Antibody Fv swaps against a KTSC domain-containing protein

The starting design is an antibody Fv that sits against a helix of its target, a KTSC domain-containing protein from Erwiniaceae. Its heavy chain (HC) and light chain (LC) both touch this helix and reach onto the neighbouring strands and loops. All structures here, and every verdict on whether a swap raises, lowers or preserves binding, are computed rather than measured.

Target sequence: MKRQSVASSVIRTVAYDVEKRILEVETLKHGTLTYNNVPLTTWHFFMAAPSKGLFFYEQIKQHYPQH

Starting design: VH: EVQLVESGGGLVQPGGSLRLSCAASGFTFSKAFMNWVRQAPGKGLEWVGEILIYEGVLTTHYAESVKGRFTISRDDSKNSLYLQMNSLKTEDTAVYYCARIDPFAFLSDDPNERKEPWGQGTTVTVSS VL: DIVMTQTPLSLSVTPGQPASISCKSSQSLTLVNRYTFLNWVLQKPGQSPQRLIYEASKRDSGVPDRFSGSGSGTDFTLKISRVEAEDVGVYYCMQIFDLPTFGQGTKLEIK

The two are predicted to dock like this:
Amino acid sequence: MKRQSVASSVIRTVAYDVEKRILEVETLKHGTLTYNNVPLTTWHFFMAAPSKGLFFYEQIKQHYPQH
Amino acid sequence: EVQLVESGGGLVQPGGSLRLSCAASGFTFSKAFMNWVRQAPGKGLEWVGEILIYEGVLTTHYAESVKGRFTISRDDSKNSLYLQMNSLKTEDTAVYYCARIDPFAFLSDDPNERKEPWGQGTTVTVSS
Amino acid sequence: DIVMTQTPLSLSVTPGQPASISCKSSQSLTLVNRYTFLNWVLQKPGQSPQRLIYEASKRDSGVPDRFSGSGSGTDFTLKISRVEAEDVGVYYCMQIFDLPTFGQGTKLEIK
Repeated sequence: MKRQSVASSVIRTVAYDVEKRILEVETLKHGTLTYNNVPLTTWHFFMAAPSKGLFFYEQIKQHYPQH
Repeated sequence: EVQLVESGGGLVQPGGSLRLSCAASGFTFSKAFMNWVRQAPGKGLEWVGEILIYEGVLTTHYAESVKGRFTISRDDSKNSLYLQMNSLKTEDTAVYYCARIDPFAFLSDDPNERKEPWGQGTTVTVSS
Repeated sequence: DIVMTQTPLSLSVTPGQPASISCKSSQSLTLVNRYTFLNWVLQKPGQSPQRLIYEASKRDSGVPDRFSGSGSGTDFTLKISRVEAEDVGVYYCMQIFDLPTFGQGTKLEIK
């Protein structure tokens, strides 16, 4: 699982496993959070989002089960 | 004009290696989702892999059938996509296409960025 | 992987008659009830693949309006209202919701 830094005021790093559909999000306030059943197209939208913090809160946290 | 041109196909023995190239023009290559798709003789289309860049970080994904044997790379300064194929098997025999397959293309205001160009293909034959 | 199942695998159609191709996916291709990541691709004899339809129902530039796509979720249909000789080839549904996969293809021939 390849981890990368992102430009965000709330997220430090992210990592995605396409085969397992697992998304890891290292937040500045709440540690590393893990989400299951995240499809590849959601990862693409997340990485392309103008605000990754907003996308995470609205589209990932609200829609995918936490590990 | 949006265009992709593959090259580097040929005949190779099982266990051998081959490198394919794809020259791109007419769209913003550095932002593009670039893909390899293959078609075995008389068979359907099979996705091989993709390469894309998010904020300067290269990301690749591969079909299970080629994982560990094939490597996709790109050179944005040359608008070129590559497929390094190692440990080739007879079932890798196919026409190989490069294509821009981008889940975001429909959102672009630029007509050239909305296109899904495919190259003409290059033939790889893996045979003793 | 998302399995894409096309029916029929072969069609023979008299010119001017309609044609219909079904595609089913093993998982929903619709993200958050907004975008559907299903494309239709045509490969004419001796040619490279070319996209006809994206996002299940949107025609690519230059694609005649006799082609229409419909469906959402897991069930999709490509229709040709009046088949012409230039429409011969193999039609594939393709999903880009996850790691891309294709249907088996539907060969369209003129009778």

Numbering is sequential along each chain, and residues marked HC or LC belong to the binder. HC Phe33, Leu52, Tyr54, Pro103 and Phe104 surround target His44, while LC Leu31, Tyr35 and Phe37 help cover target Phe45. LC CDR3 lies along target Pro39 to Thr41 and reaches Val18 and Arg21. Each mutant is made from the best design so far, called the reference, which at first is the starting design.

HC Gly56→Asp changes a CDR2 residue with no steady hold on the target. Against the reference, the mutant ties on predicted affinity. The aspartate finds no partner either, which may explain the tie, and the swap is dropped.

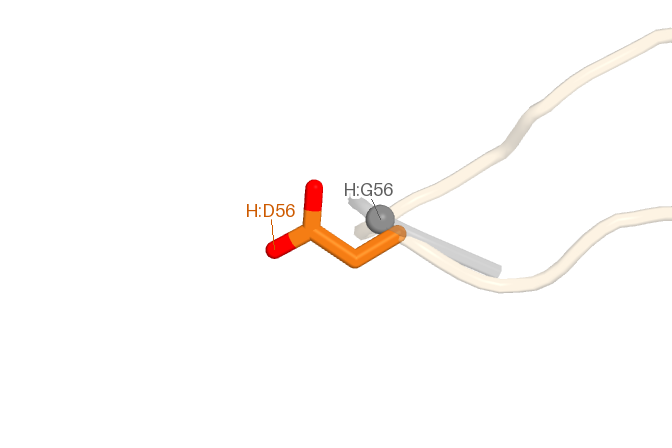
HC Gly56→Asp, with the old residue gray and the new one orange; target residues, blue in close-ups, are too distant to appear here. In every panel, a dashed line is a polar contact in that particular model; the text follows the consensus of the predictions, so the two can differ.

HC Ile53→Thr alters another CDR2 residue without a lasting target contact. The swap probably makes no difference to binding. The smaller, more polar threonine is equally unengaged, and isoleucine stays.

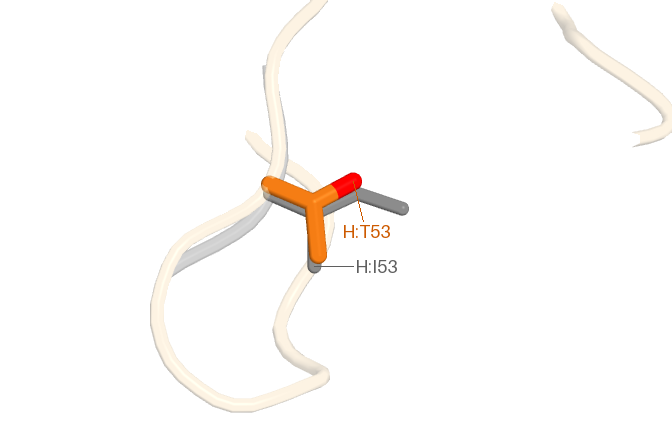
HC Ile53→Thr, with no target residue near enough to draw.

LC Phe97→Leu replaces a ring that rests on target Pro39 and Thr41, at a position whose backbone hydrogen-bonds to that of Thr41. Relative to the reference, the modelled interaction is neither stronger nor weaker. Leucine keeps the Pro39 contact and the backbone bond, and new hydrogen bonds from the loop to target Leu40 and Thr41 may offset the lost packing. Phenylalanine stays.

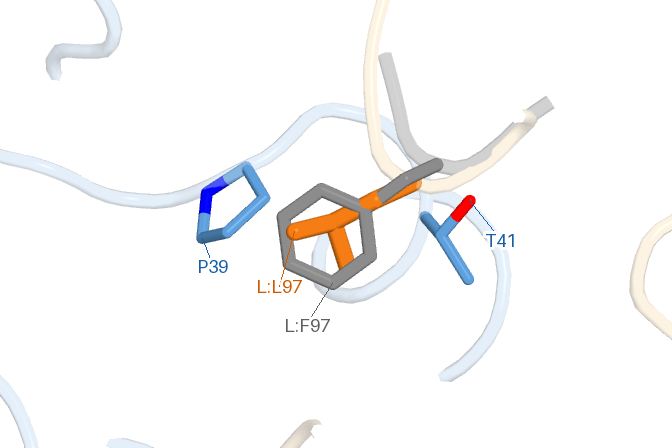
LC Phe97→Leu beside target Pro39 and Thr41.

LC Val32→Gly removes a CDR1 side chain that leans on target His63. The mutant matches the reference on predicted affinity. Glycine makes no steady contact, suggesting that this packing is worth little here, and the reference is unchanged.

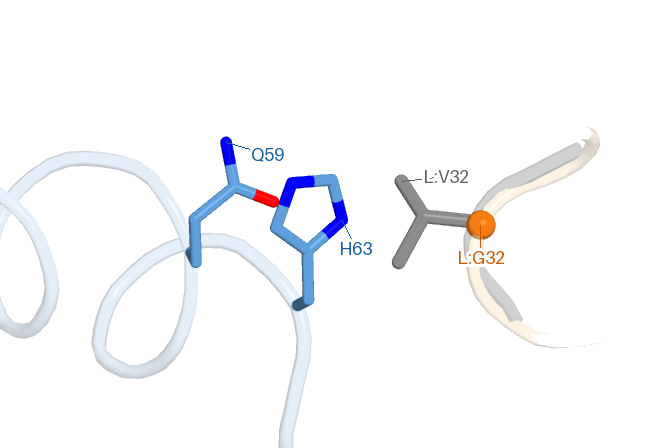
LC Val32→Gly near target Gln59 and His63.

LC Asp98→Pro replaces the CDR3 residue that forms a salt bridge with target Arg21. The swap is predicted to impair binding severely and is discarded. The mutant cannot be placed reliably on the target, so its contacts are unknown. Proline removes the charge and constrains the backbone, and either could be responsible.

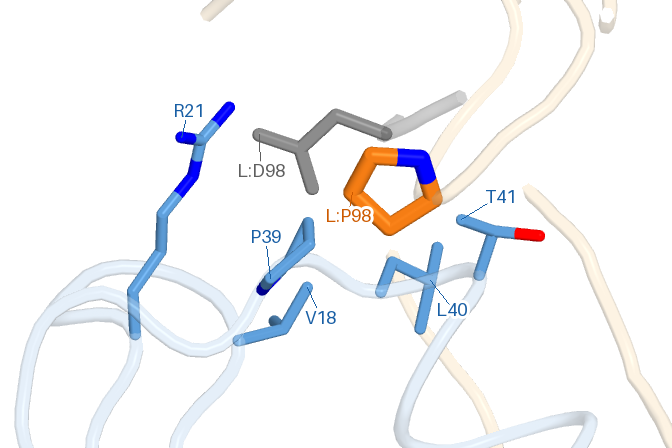
LC Asp98→Pro laid onto the reference pose, with target Val18, Arg21, Pro39, Leu40 and Thr41.

HC Phe33→Met changes a CDR1 ring lying against target His44. The computed interaction is about as strong as the reference's. Methionine still touches His44, so a flexible hydrophobic side chain seems sufficient. HC Glu50 gains a hydrogen bond to that histidine as HC Pro103 loses touch with it, and HC Glu55 reaches target Val6 and Ala7. The swap is not kept.

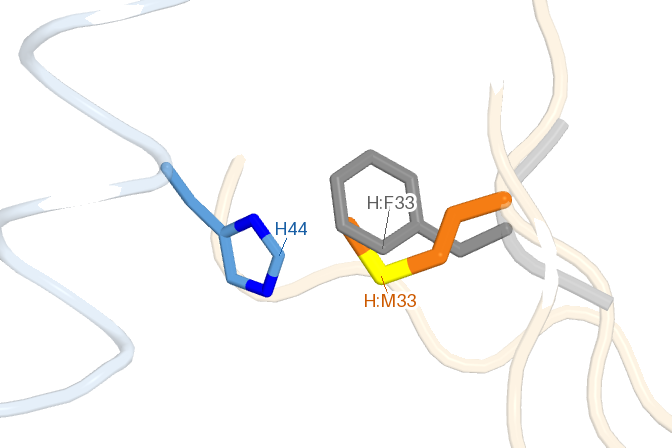
HC Phe33→Met beside target His44.

HC Phe104→Tyr adds a hydroxyl to the CDR3 ring covering target His44, Phe45 and Ala48. Against the reference, predicted affinity is level. Tyrosine covers the same residues and its hydroxyl apparently adds nothing, so phenylalanine stays.

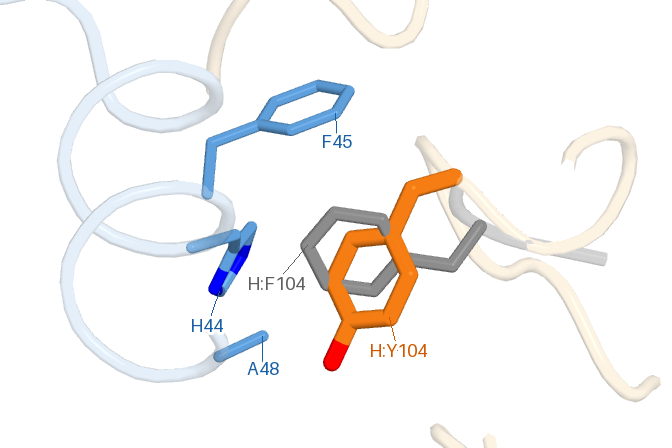
HC Phe104→Tyr with target His44, Phe45 and Ala48.

HC Leu52→Phe/Tyr54→Arg makes two swaps in CDR2. The leucine touches target His44, while the tyrosine lies against His44 and Met47, hydrogen-bonds to His44, and bonds through its backbone to Gln4. The pair is predicted to improve binding and becomes the reference. Phenylalanine stays on His44, and arginine keeps the His44 hydrogen bond and Met47 packing but loses the tyrosine's other contacts. HC His61 and LC Asp98 gain contacts with target Leu40, while HC Glu55 loses its salt bridge to target Lys52. A ring at HC 52 may fit the histidine better, but this mutant cannot separate the two swaps.

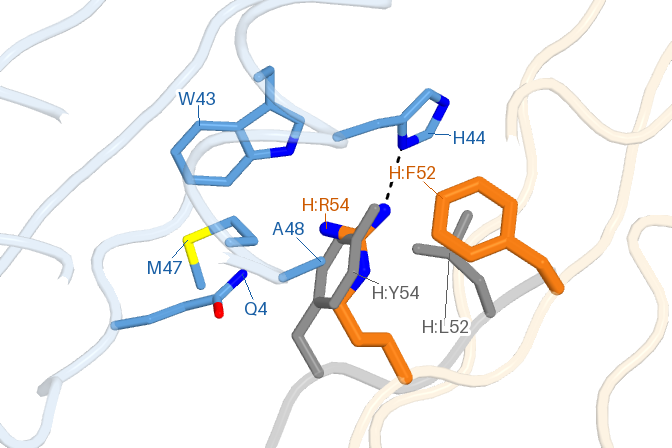
HC Leu52→Phe/Tyr54→Arg with target Gln4, Trp43, His44, Met47 and Ala48.

LC Asp98→Thr replaces a residue that now lies against target Arg21, pairs with its charge and hydrogen-bonds to the Leu40 backbone. Relative to the reference, the predicted interaction is far weaker, and aspartate stays. No dependable pose emerges. Since threonine lacks proline's backbone constraint, the missing carboxylate is the likeliest common cause.

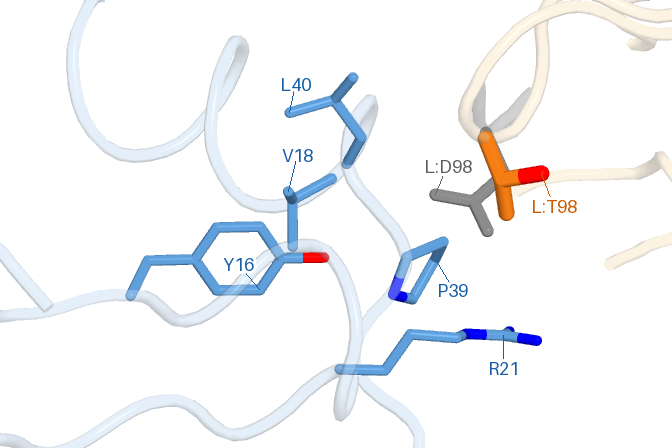
LC Asp98→Thr with target Tyr16, Val18, Arg21, Pro39 and Leu40.

LC Val32→Ser changes a valine that now touches target Gln59 as well as His63. Against the reference, the mutant loses on predicted affinity and is dropped. Serine trades that packing for a hydrogen bond to Gln59. Elsewhere HC His61 leaves target Leu40 and the HC Glu55 salt bridge returns. Glycine is tolerated in the starting design, so lost packing alone does not readily explain the result.

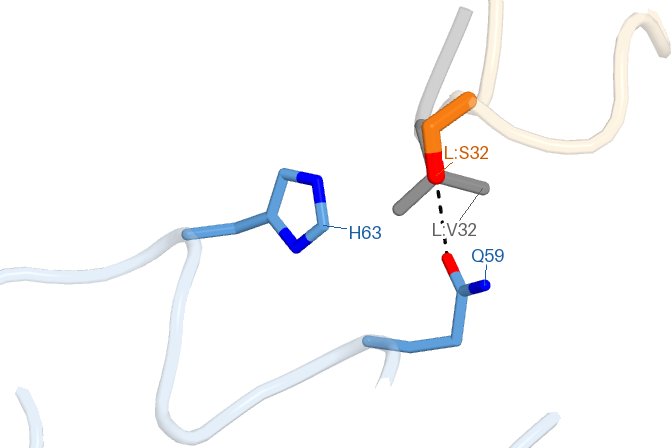
LC Val32→Ser near target Gln59 and His63.

HC Glu116→Met changes a CDR3 residue with no stable target contact. The swap is expected to improve binding, and this mutant becomes the reference. Methionine does not engage the target either, so the contacts offer no explanation. An effect on loop shape or overall charge is possible.

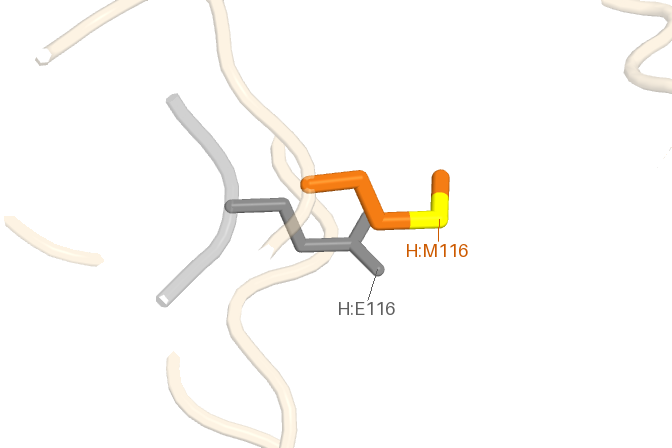
HC Glu116→Met, with no target residue close enough to show.

HC Arg54→Tyr restores the original residue where arginine hydrogen-bonds to target His44 and touches Met47. Relative to the reference, the modelled interaction is stronger, and the swap is carried forward. Tyrosine keeps both contacts and recovers the His44 packing and the backbone bond to Gln4. HC Glu55 again pairs with target Lys52 and HC Val57 meets target Lys2 and Gln4, although some contacts with target Leu40 to Thr42 go. The ring seems to seat CDR2 better, which suggests that HC Phe52 drives the earlier pair's gain.

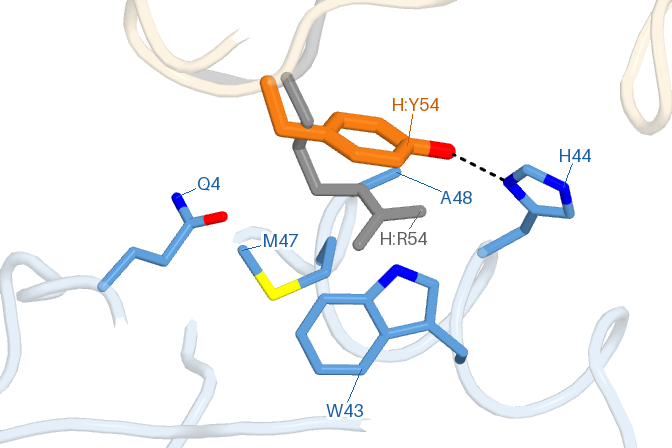
HC Arg54→Tyr, with the old binder laid onto the new pose beside target Gln4, Trp43, His44, Met47 and Ala48.

HC Glu55→Trp/LC Leu99→Phe replaces the salt-bridge partner of target Lys52 and a CDR3 leucine resting on target Val18. The mutant ties with the reference on predicted affinity and is not kept. The pose shifts, putting tryptophan on target Trp43 and Met47 and phenylalanine on target Arg21. HC Phe33 and Phe52 move from target His44 to Leu40. New hydrophobic contacts may roughly balance those given up.

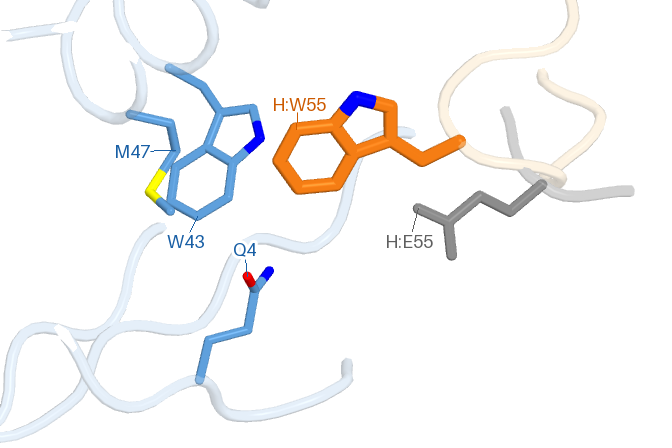
HC Glu55→Trp, with the old binder laid onto the new pose beside target Gln4, Trp43 and Met47.

LC Leu99→Ile changes only the side chain on target Val18. The swap probably impairs binding, by a large predicted margin, and leucine stays. Isoleucine still touches Val18, but LC Leu31 and Phe97 no longer pack against target Thr41. Branching near the backbone may disturb the loop, though the contacts do not account for so large a loss.

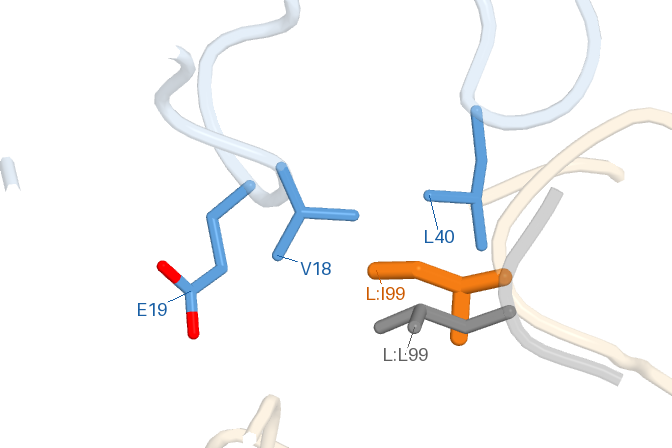
LC Leu99→Ile with target Val18, Glu19 and Leu40.

HC Phe104→Leu shrinks the side chain over target His44, Phe45 and Ala48. The predicted interaction is neither stronger nor weaker than that of the reference, which stands. Leucine keeps His44 and Phe45 but misses Ala48, so an aromatic ring appears unnecessary. LC Leu31 and Phe97 lose their packing on target Thr41 here too, which argues against that being the sole problem with LC Ile99.

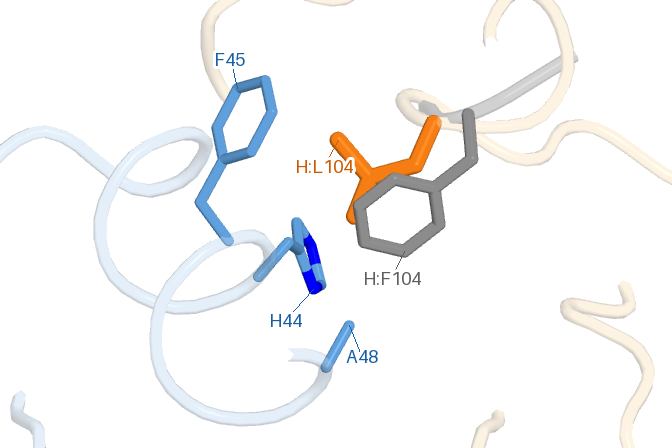
HC Phe104→Leu with target His44, Phe45 and Ala48.

HC Phe106→Val/LC Val32→Ser changes a CDR3 ring touching target Phe45 and the valine on target His63. Against the reference, the mutant is even on computed affinity and is set aside. HC Val106 has no steady contact, and LC Ser32 only grazes target Gln59. Both old contacts look dispensable here, although the pairing could hide opposing effects.

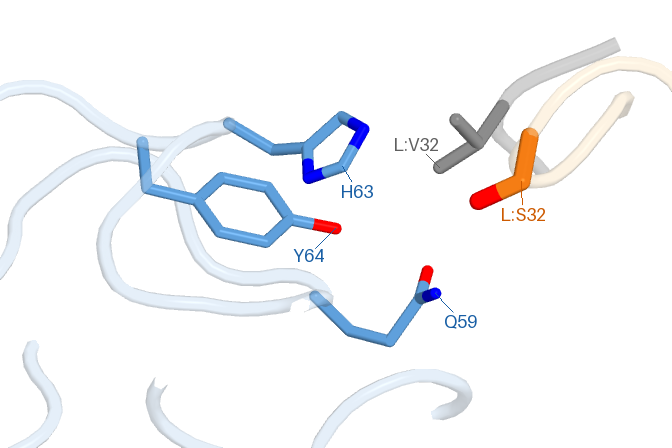
LC Val32→Ser near target Gln59, His63 and Tyr64.

The best design overall is the starting Fv with HC Leu52→Phe/Glu116→Met, and it is predicted to bind far better than the start, with a confidently modelled interface.

Final design: VH: EVQLVESGGGLVQPGGSLRLSCAASGFTFSKAFMNWVRQAPGKGLEWVGEIFIYEGVLTTHYAESVKGRFTISRDDSKNSLYLQMNSLKTEDTAVYYCARIDPFAFLSDDPNERKMPWGQGTTVTVSS VL: DIVMTQTPLSLSVTPGQPASISCKSSQSLTLVNRYTFLNWVLQKPGQSPQRLIYEASKRDSGVPDRFSGSGSGTDFTLKISRVEAEDVGVYYCMQIFDLPTFGQGTKLEIK

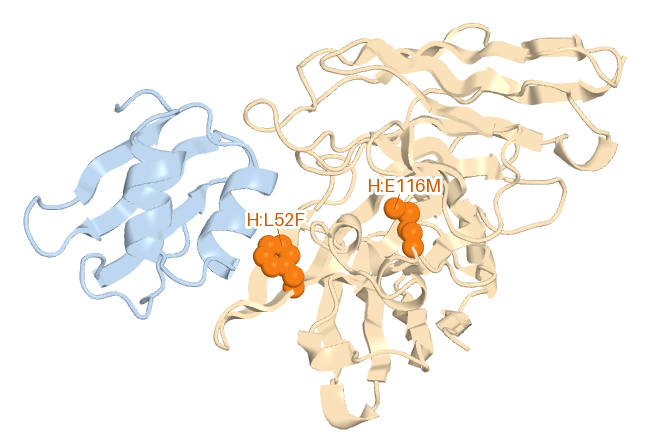
The final complex, with the target pale blue, the binder pale orange, and HC Phe52 and Met116 as orange spheres.

The predictions favor a binder that wraps target His44 and Phe45 in hydrophobic side chains. Tyrosine at HC 54, which both packs and hydrogen-bonds, is preferred to arginine, and phenylalanine at HC 52 appears helpful, though it is never tested alone. HC 33 also accepts methionine, and HC 104 accepts tyrosine or leucine. Outside the contacts, methionine is favored over glutamate at HC 116.

In LC CDR3, the predictions favor aspartate at 98 facing target Arg21 and leucine at 99 on target Val18, while either phenylalanine or leucine at 97 holds the backbone bond to target Thr41. The swaps to avoid are those that remove the LC 98 carboxylate or put isoleucine at LC 99, and serine at LC 32 is a lesser risk that seems to depend on the rest of the design.